Substitutions in a nanobody against a HicB family antitoxin

The starting design is a 125-residue nanobody, modelled with all three of its binding loops (CDR1, CDR2 and CDR3) resting on a HicB family antitoxin from a bacterial type II toxin-antitoxin system. All structures and binding outcomes here are computational estimates, and none has been measured.

Target sequence: MNFYTVILRKSQEYWVSLCLENGLVGQGNSPEEAIDRLQEAIASMEEIYQSDSDVYSGSISIQELHEFLTIEDQEEKTDVYELRKVYA

Starting nanobody: EVQLVESGGGVVQPGGSLRLSCAASGFVFSLWAMYWYRQAAGIERELIASISYSGSTYYVDSVKGRFTISRDNSENTMYLQMNSLRAEDTGLYYCAKGVGPRKYKSNNVPLADYWGQGTLVTVSS

Folding the sequences together gives this model.
């Protein structure tokens, strides 16, 4: 059983989850909802990939991760970031 | 609730220009790739342009050099500037939200989870 490496942060009024292994993102009103939406996105990508192997899904780069952690701060940014294992 | 609302379509003569807008709400606009698709009568919906969360763009060959995709994260709006329009550009233009920050490098199958209702562009003399 594999798991995904997920970073959670609060952005604006939402929680946002980023999967490091494929660059997919989920959004919700709670960390749990953001993870649920991410898992739905992963399932959709897997279905599409089986029918079209040209779909890009590689791991995110360090530069992309840095941008995810910093790009949205127009006010005082939240200090809370969470790393979680999310089983498929 | 995610909503995507296209506007700016209309009737234009060949060689003319239009600028389409996609107003977005219900998600953190700045963190997602966004797409423009079009659908001509009797043809499947086709990807025409994409833009990543950081502003990197992709265009299919048939519109490259004529169309420009852009985004304004402060206004939660994506745009498509269409210049040198041709009759084959006639169709229904949809904006779409990606499932992540990256754009596709391939135009075969986009990873998009929400779609607008479309705005009609007619290029005729």
């Amino acid at each position: 059983m594999n798991f995904y490496t997920v970073i959670l942060r609060k952005s604006q009024e939402y929680w946002v989850s980023l999967c490091l292994e494929n660059g997919l993102v989920g959004q919700g009103n709670s960390p749990e909802e953001a993870i649920d939406r991410l898992q739905e996105a992963i399932a959709s990508m897997e279905e599409i990939y089986q029918s079209d192997s040209d779909v890009y899904s590689g791991s995110i780069s360090i530069q992309e991760l840095h941008e995810f952690l910093t790009i949205e701060d127009q006010e005082e940014k939240t200090d809370v970031y969470e790393l979680r294992k999310v089983y498929a | 609730e995610v909503q995507l609302v296209e506007s700016g379509g209309g009737v234009v003569q060949p060689g003319g220009s239009l600028r389409l807008s996609c107003a977005a709400s219900g998600f953190v606009f700045s963190l997602w790739a966004m797409y423009w698709y079009r659908q001509a009568a009797g043809i499947e919906r086709e990807l025409i342009a994409s833009i990543s969360y950081s502003g990197s763009t992709y265009y299919v060959d048939s519109v490259k050099g004529r169309f420009t995709i852009s985004r304004d994260n402060s206004e939660n709006t994506m745009y498509l500037q269409m210049n040198s329009l041709r009759a084959e550009d006639t169709g229904l233009y949809y904006c779409a939200k990606g499932v992540g920050p990256r754009k596709y490098k391939s135009n075969n199958v986009p990873l998009a989870d929400y779609w607008g209702q479309g705005t009609l562009v007619t290029v005729s003399s």

Residues are numbered sequentially along each chain, without an antibody numbering scheme. In CDR1, Val28, Leu31 and Trp32 cover the target's strands, and Leu31 also reaches a helix that Tyr53 of CDR2 leans on. In CDR3, Val99 pairs its backbone with target Val25, Arg102 grips a target loop, and Tyr104, Val109 and Leu111 share a hydrophobic patch made of target Met45, Ile48 and Val55. Each step alters the best design so far and is compared with it.

What happens on changing arginine 102 to proline in CDR3? Predicted affinity decreases. Arg102 hydrogen-bonds to the backbone of target Gly58 and Ser59, lies against Ile60 and forms a salt bridge with Glu64. Proline has neither the charge nor the hydrogen-bond donors for this, which probably explains the loss, although the variant cannot be placed reliably on the target.

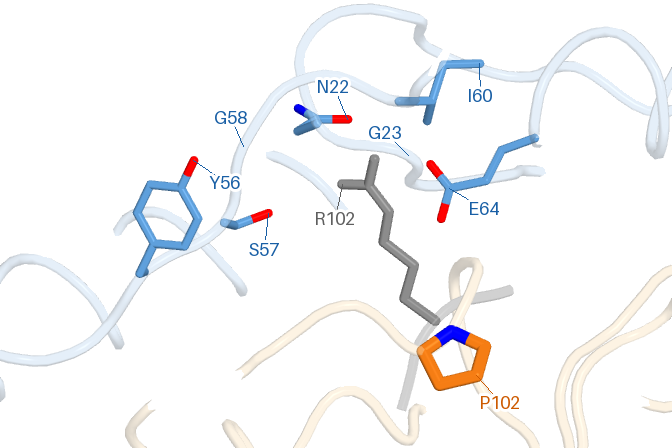
Arginine 102 to proline, with the old side chain in gray, the new one in orange, and target residues including Gly58, Ile60 and Glu64 in blue. Here and below, any dashes link polar atoms that lie close in one sampled model; the text goes by what most predictions agree on, which may be fewer bonds.

How does glycine 100 to arginine, in the same loop, fare? It is predicted to be deleterious. Gly100 only grazes the target strand at Gly23, Leu24 and Val25. The variant's binding geometry is uncertain, but a long side chain may not fit so close to that strand.

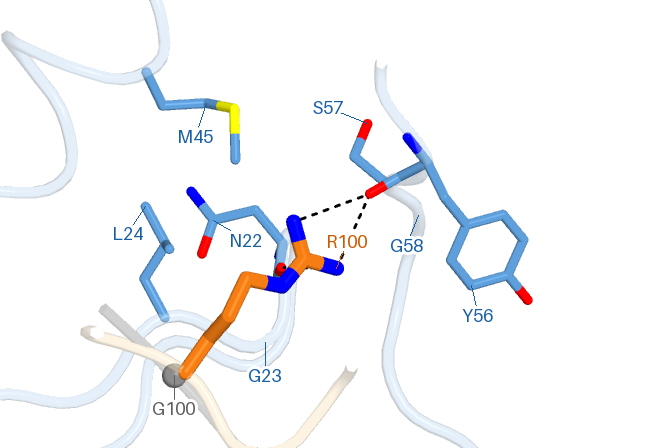
Glycine 100 to arginine, near target Gly23, Leu24 and Met45.

What does leucine 31 to histidine do in CDR1? It decreases predicted affinity. Leu31 nestles against target Val16 and Phe68, spanning a strand and a helix. No dependable model emerges for histidine, whose polar ring is plausibly a poor partner for those hydrophobic side chains.

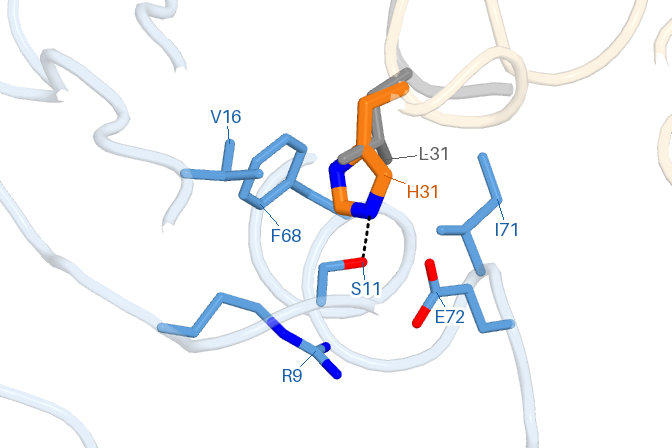
Leucine 31 to histidine, near target Val16, Phe68 and Ile71.

What about arginine 102 to histidine? This substitution is predicted to be deleterious, and its contacts are unresolved. Histidine is shorter than arginine and mostly uncharged at neutral pH, so it seems unlikely to hold both target Glu64 and the loop backbone.

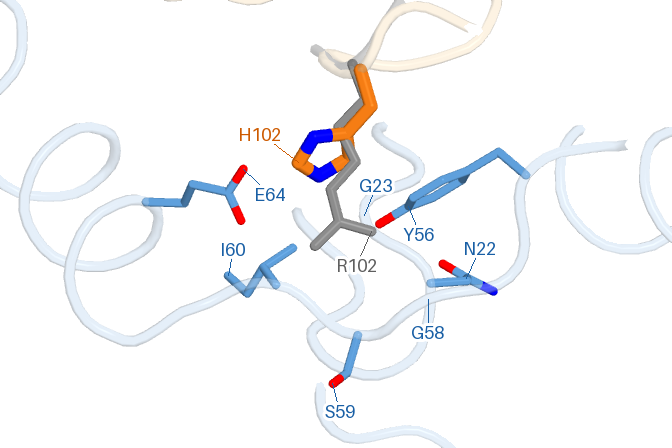
Arginine 102 to histidine, beside target Gly58, Ser59 and Glu64.

How do tryptophan 32 to asparagine and glycine 100 to histidine behave together? Predicted affinity decreases, and the complex is poorly defined. The first substitution removes a broad ring from target Val25 and Gly26, while the second adds bulk beside the same strand. Either could be responsible, and this step cannot separate them.

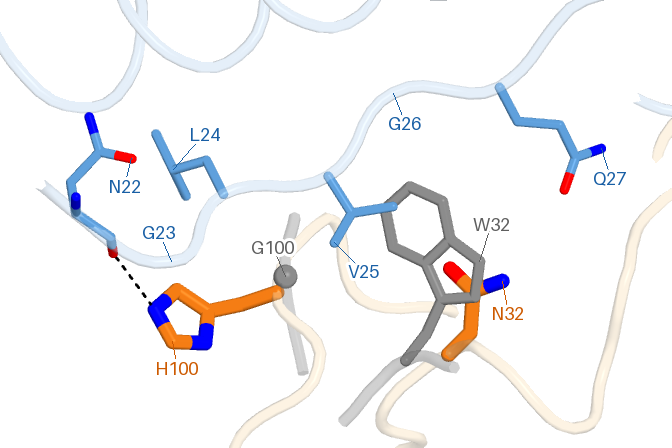
Tryptophan 32 to asparagine and glycine 100 to histidine, along target Asn22 to Gln27.

What follows from valine 28 to proline in CDR1? The predicted effect is deleterious. Val28 touches target Tyr14 with its side chain and hydrogen-bonds to Gln27 through its backbone. Proline restricts the backbone and lacks an amide hydrogen, so it may disturb this arrangement, though the model is too uncertain to show it.

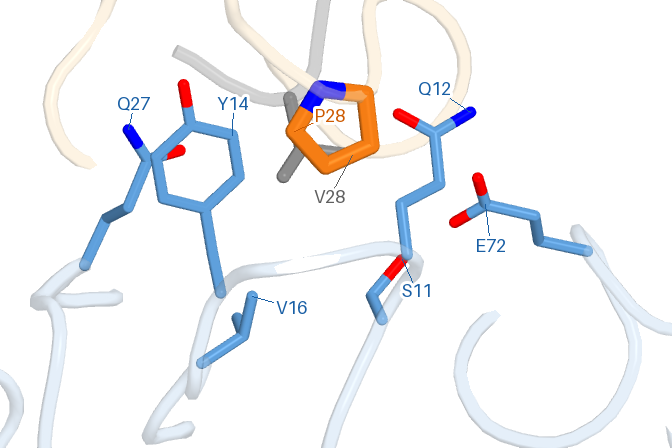
Valine 28 to proline, near target Ser11, Tyr14 and Gln27.

How does the design respond to arginine 102 to valine? Its predicted affinity decreases, with no trustworthy placement of the nanobody. Valine could offer hydrophobic contact to target Ile60, but no salt bridge or side-chain hydrogen bonds. Taken with proline and histidine, it suggests that reach and positive charge matter here.

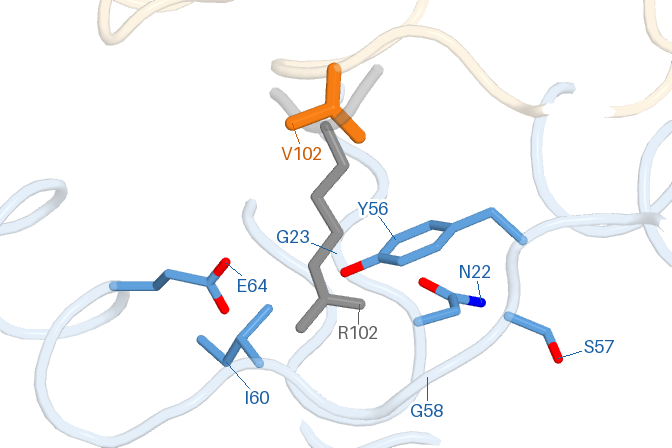
Arginine 102 to valine, beside target Gly58, Ile60 and Glu64.

What comes of pairing valine 28 to lysine with leucine 31 to isoleucine? The pair is predicted to be deleterious. Lysine brings a charge where valine meets target Tyr14, and isoleucine reshapes the side chain facing target Val16 and Phe68. The new contacts cannot be read with confidence, and neither substitution can be blamed alone.

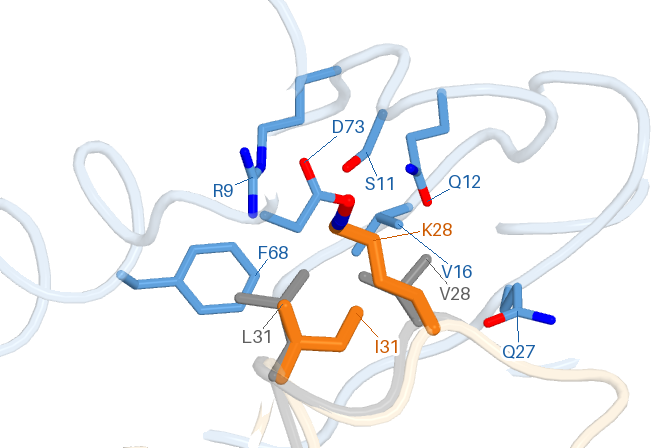
Valine 28 to lysine and leucine 31 to isoleucine, near target Val16, Gln27 and Phe68.

What is the effect of leucine 31 to glutamine? Predicted affinity decreases. The structure is unreliable, but a likely cost is putting a polar amide against target Val16 and Phe68, whose side chains cannot satisfy its hydrogen bonds.

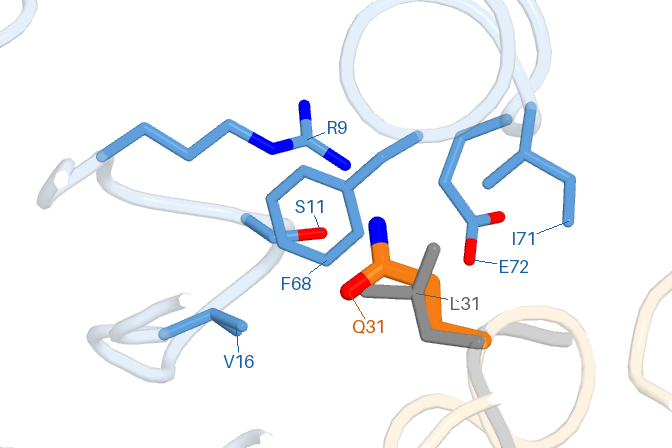
Leucine 31 to glutamine, near target Val16, Phe68 and Ile71.

How does leucine 111 to tyrosine, late in CDR3, compare? It is predicted to be neutral, so leucine stays. Both side chains cover target Met45, Ile48 and Val55. The patch apparently has room for an aromatic ring but offers it no new partner.

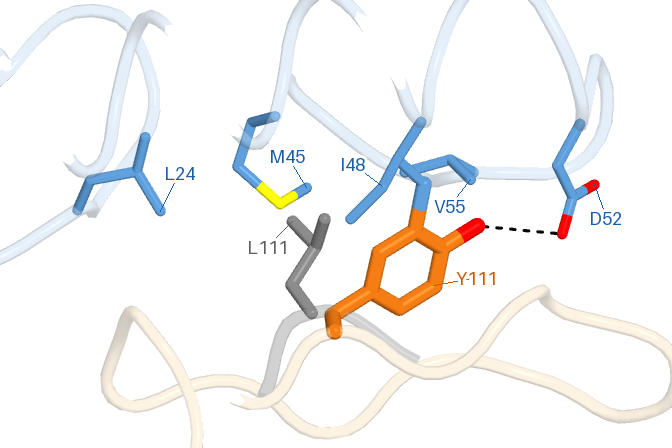
Leucine 111 to tyrosine, beside target Met45, Ile48 and Val55.

And leucine 31 to threonine? It is predicted to be deleterious and yields no convincing complex. Threonine is shorter and carries a hydroxyl, so, like histidine and glutamine, it may be too polar for target Val16 and Phe68. The starting nanobody remains the best design so far.

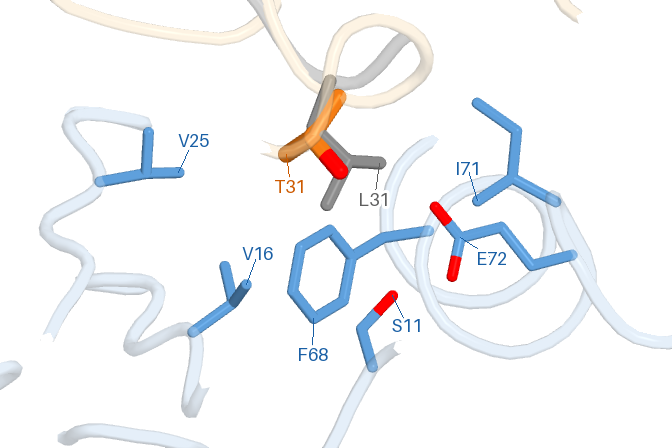
Leucine 31 to threonine, near target Val16, Val25 and Phe68.

What does valine 99 to leucine do in CDR3? Predicted affinity increases, and the substitution is carried forward. Leu99 keeps the backbone hydrogen bond with target Val25, though it loses valine's close packing against Leu24 and Ala41. Nearby, the nanobody's Arg102 gains a hydrogen bond to target Ser57. The contacts at position 99 do not explain the gain, which may come from the loop settling differently.

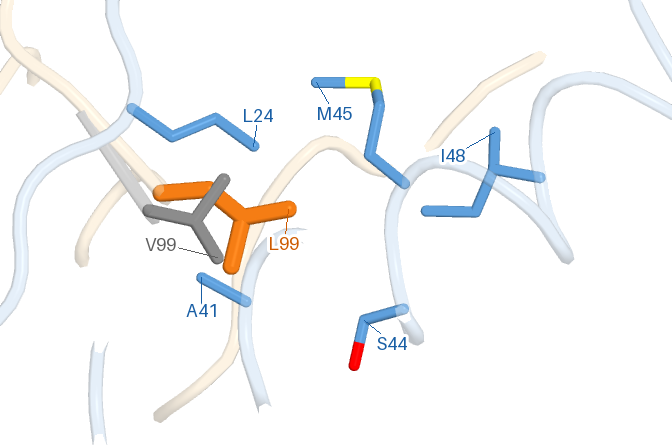
Valine 99 to leucine, near target Leu24, Ala41 and Met45.

What happens with proline 110 to arginine, further along CDR3? It is predicted to be beneficial and joins Leu99 in the best design so far. Proline only brushes Ile48 on a target helix, whereas arginine lies against it, and the nanobody's Val109 gives up its own contact there. Arginine's long hydrocarbon stem may suit this surface, and removing proline may also free the loop.

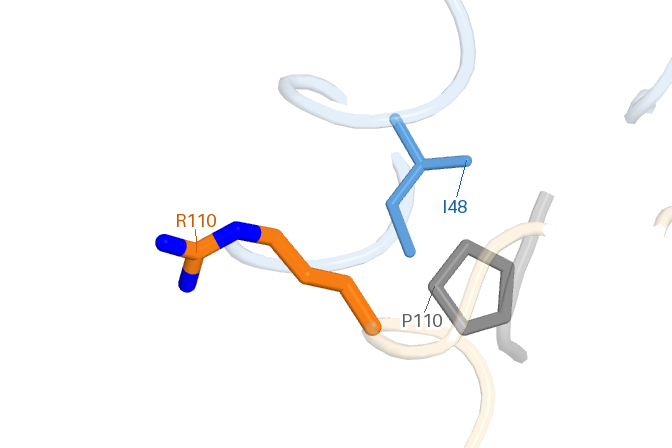
Proline 110 to arginine, beside target Ile48.

How do tyrosine 53 to phenylalanine in CDR2 and proline 101 to isoleucine in CDR3 fare together? Predicted affinity increases, and both are kept. Tyr53 hydrogen-bonds to target Glu67 and rests on Glu67 and Ile71. Phe53, lacking the hydroxyl, loses that bond and sits against Glu64, Glu67 and Phe68 of the target helix. Pro101 touches target Gly23 and Val25, whereas Ile101 meets Leu18, Gly23 and Glu64 and makes a backbone-to-backbone hydrogen bond with Gly23.

Elsewhere, the nanobody's Arg102 loses a hydrogen bond to the backbone of target Asn22, and its Tyr104 loses one to target Ser57. The new packing and backbone pairing plausibly outweigh these losses, since isoleucine has the amide hydrogen that proline lacks, but neither substitution can be credited alone.

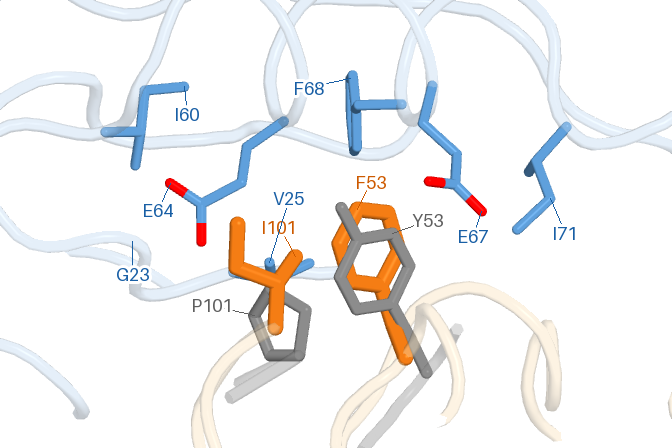
Tyrosine 53 to phenylalanine and proline 101 to isoleucine, near target Gly23, Glu64, Glu67 and Phe68.

What does leucine 31 to valine do in this design? The predicted effect is neutral, and leucine is retained. Leu31 here reaches target Val16, Phe68 and Ile71, while valine reaches only Phe68. The nanobody's Val28 picks up target Val16 and its Ser54 bonds to target Glu67, although Phe53 loses target Glu64. Valine resembles threonine in shape, so staying nonpolar may matter more than size, though the two are tested in different backgrounds.

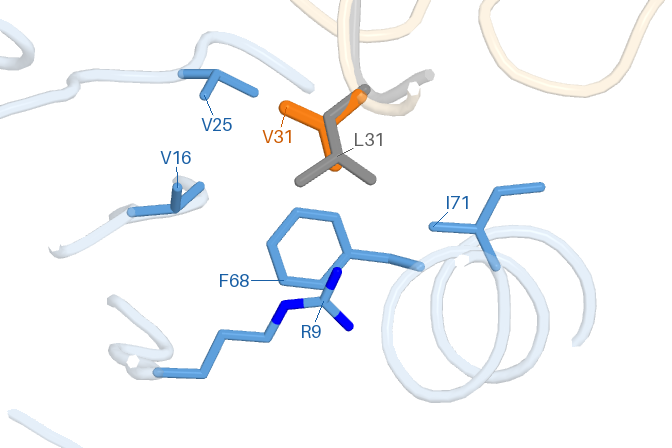
Leucine 31 to valine, near target Val16, Phe68 and Ile71.

What results from tyrosine 104 to phenylalanine with arginine 110 to glutamine? The pair is predicted to be neutral and is not adopted. Phe104 keeps tyrosine's contacts with target Met45 and Val55 and adds Ser57. Gln110 still lies on target Ile48 but lacks the salt bridge to Glu47 that Arg110 makes in the best design so far. That bridge may contribute little, or its loss may be offset by the other substitution.

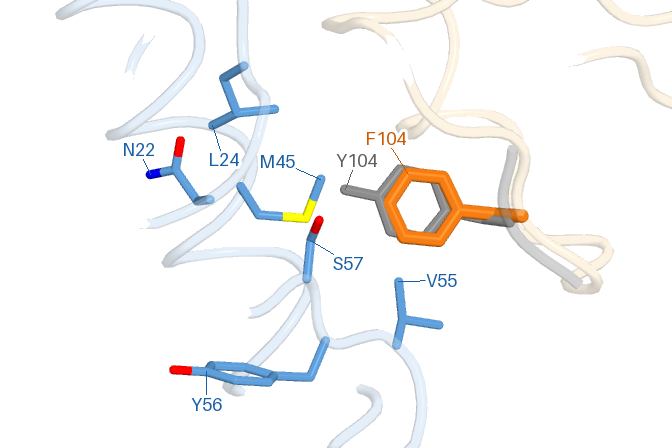
Tyrosine 104 to phenylalanine, near target Met45, Val55 and Ser57.

How does leucine 99 to isoleucine compare? Predicted affinity is about the same, so Leu99 stays. Isoleucine preserves the backbone bond to target Val25 and adds packing against Leu24 and Met45, while the nanobody's Ser30 loses touch with target Ile71. Extra contacts at one position need not improve the whole interface.

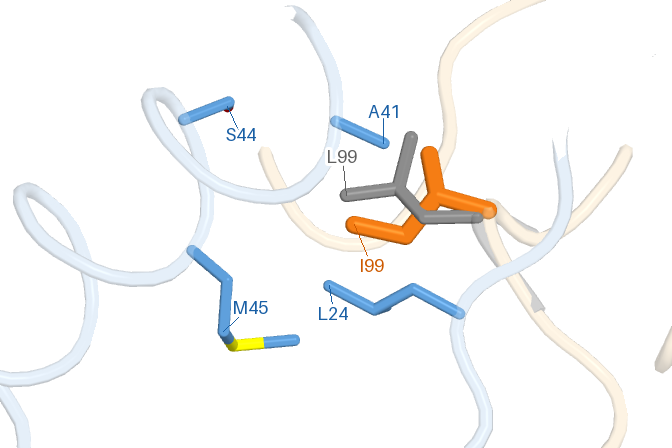
Leucine 99 to isoleucine, near target Leu24, Ala41 and Met45.

What about phenylalanine 27 to tyrosine in CDR1? It is predicted to be neutral and is set aside. Phenylalanine only skims target Tyr14 and Gln27, and tyrosine adds just a glancing approach to Gln12. The ring is probably too peripheral for a hydroxyl to matter.

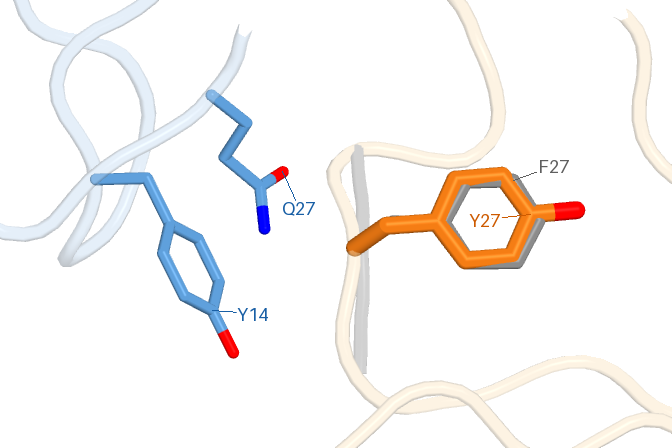
Phenylalanine 27 to tyrosine, beside target Tyr14 and Gln27.

What does tyrosine 104 to phenylalanine do alone? Predicted affinity is essentially unchanged, and tyrosine stays. Either ring covers target Met45 and Val55, with phenylalanine also touching Tyr56, so the hydroxyl appears dispensable. This also suggests that Phe104 masks no large cost of Gln110 in the earlier pair.

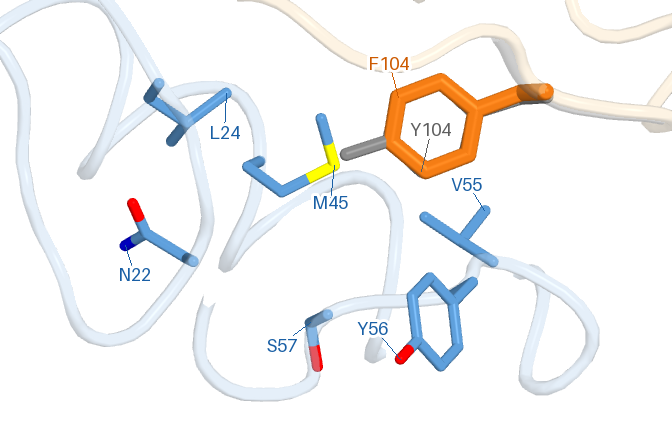
Tyrosine 104 to phenylalanine, near target Met45, Val55 and Tyr56.

The best design overall combines tyrosine 53 to phenylalanine, valine 99 to leucine, proline 101 to isoleucine and proline 110 to arginine. Its predicted binding is far better than that of the start, and its interface is modelled with confidence.

Final nanobody: EVQLVESGGGVVQPGGSLRLSCAASGFVFSLWAMYWYRQAAGIERELIASISFSGSTYYVDSVKGRFTISRDNSENTMYLQMNSLRAEDTGLYYCAKGLGIRKYKSNNVRLADYWGQGTLVTVSS

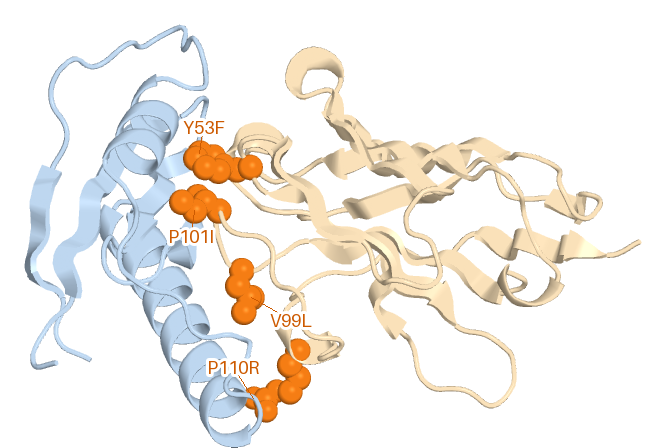
The whole final complex, with the target in pale blue, the nanobody in pale orange and the side chains that differ from the start as orange spheres.

Against this target, the predictions favor a CDR3 whose backbone pairs with the target strand at Gly23 and Val25, with leucine or isoleucine at 99 and glycine at 100. They favor isoleucine at 101 together with phenylalanine at 53, which faces the target helix, and arginine at 102 to link the target's loop backbone with Glu64. The patch of target Met45, Ile48 and Val55 accepts tyrosine or phenylalanine at nanobody position 104 and leucine or tyrosine at 111. At 110, a long side chain reaching target Ile48 seems to count for more than charge.

In CDR1, the predictions favor a nonpolar leucine or valine at 31 and, less directly, keeping Val28 and Trp32 over the target's strands. They disfavor polar side chains at 31, proline at 28, bulk at 100, and trading Arg102 for a shorter, uncharged residue.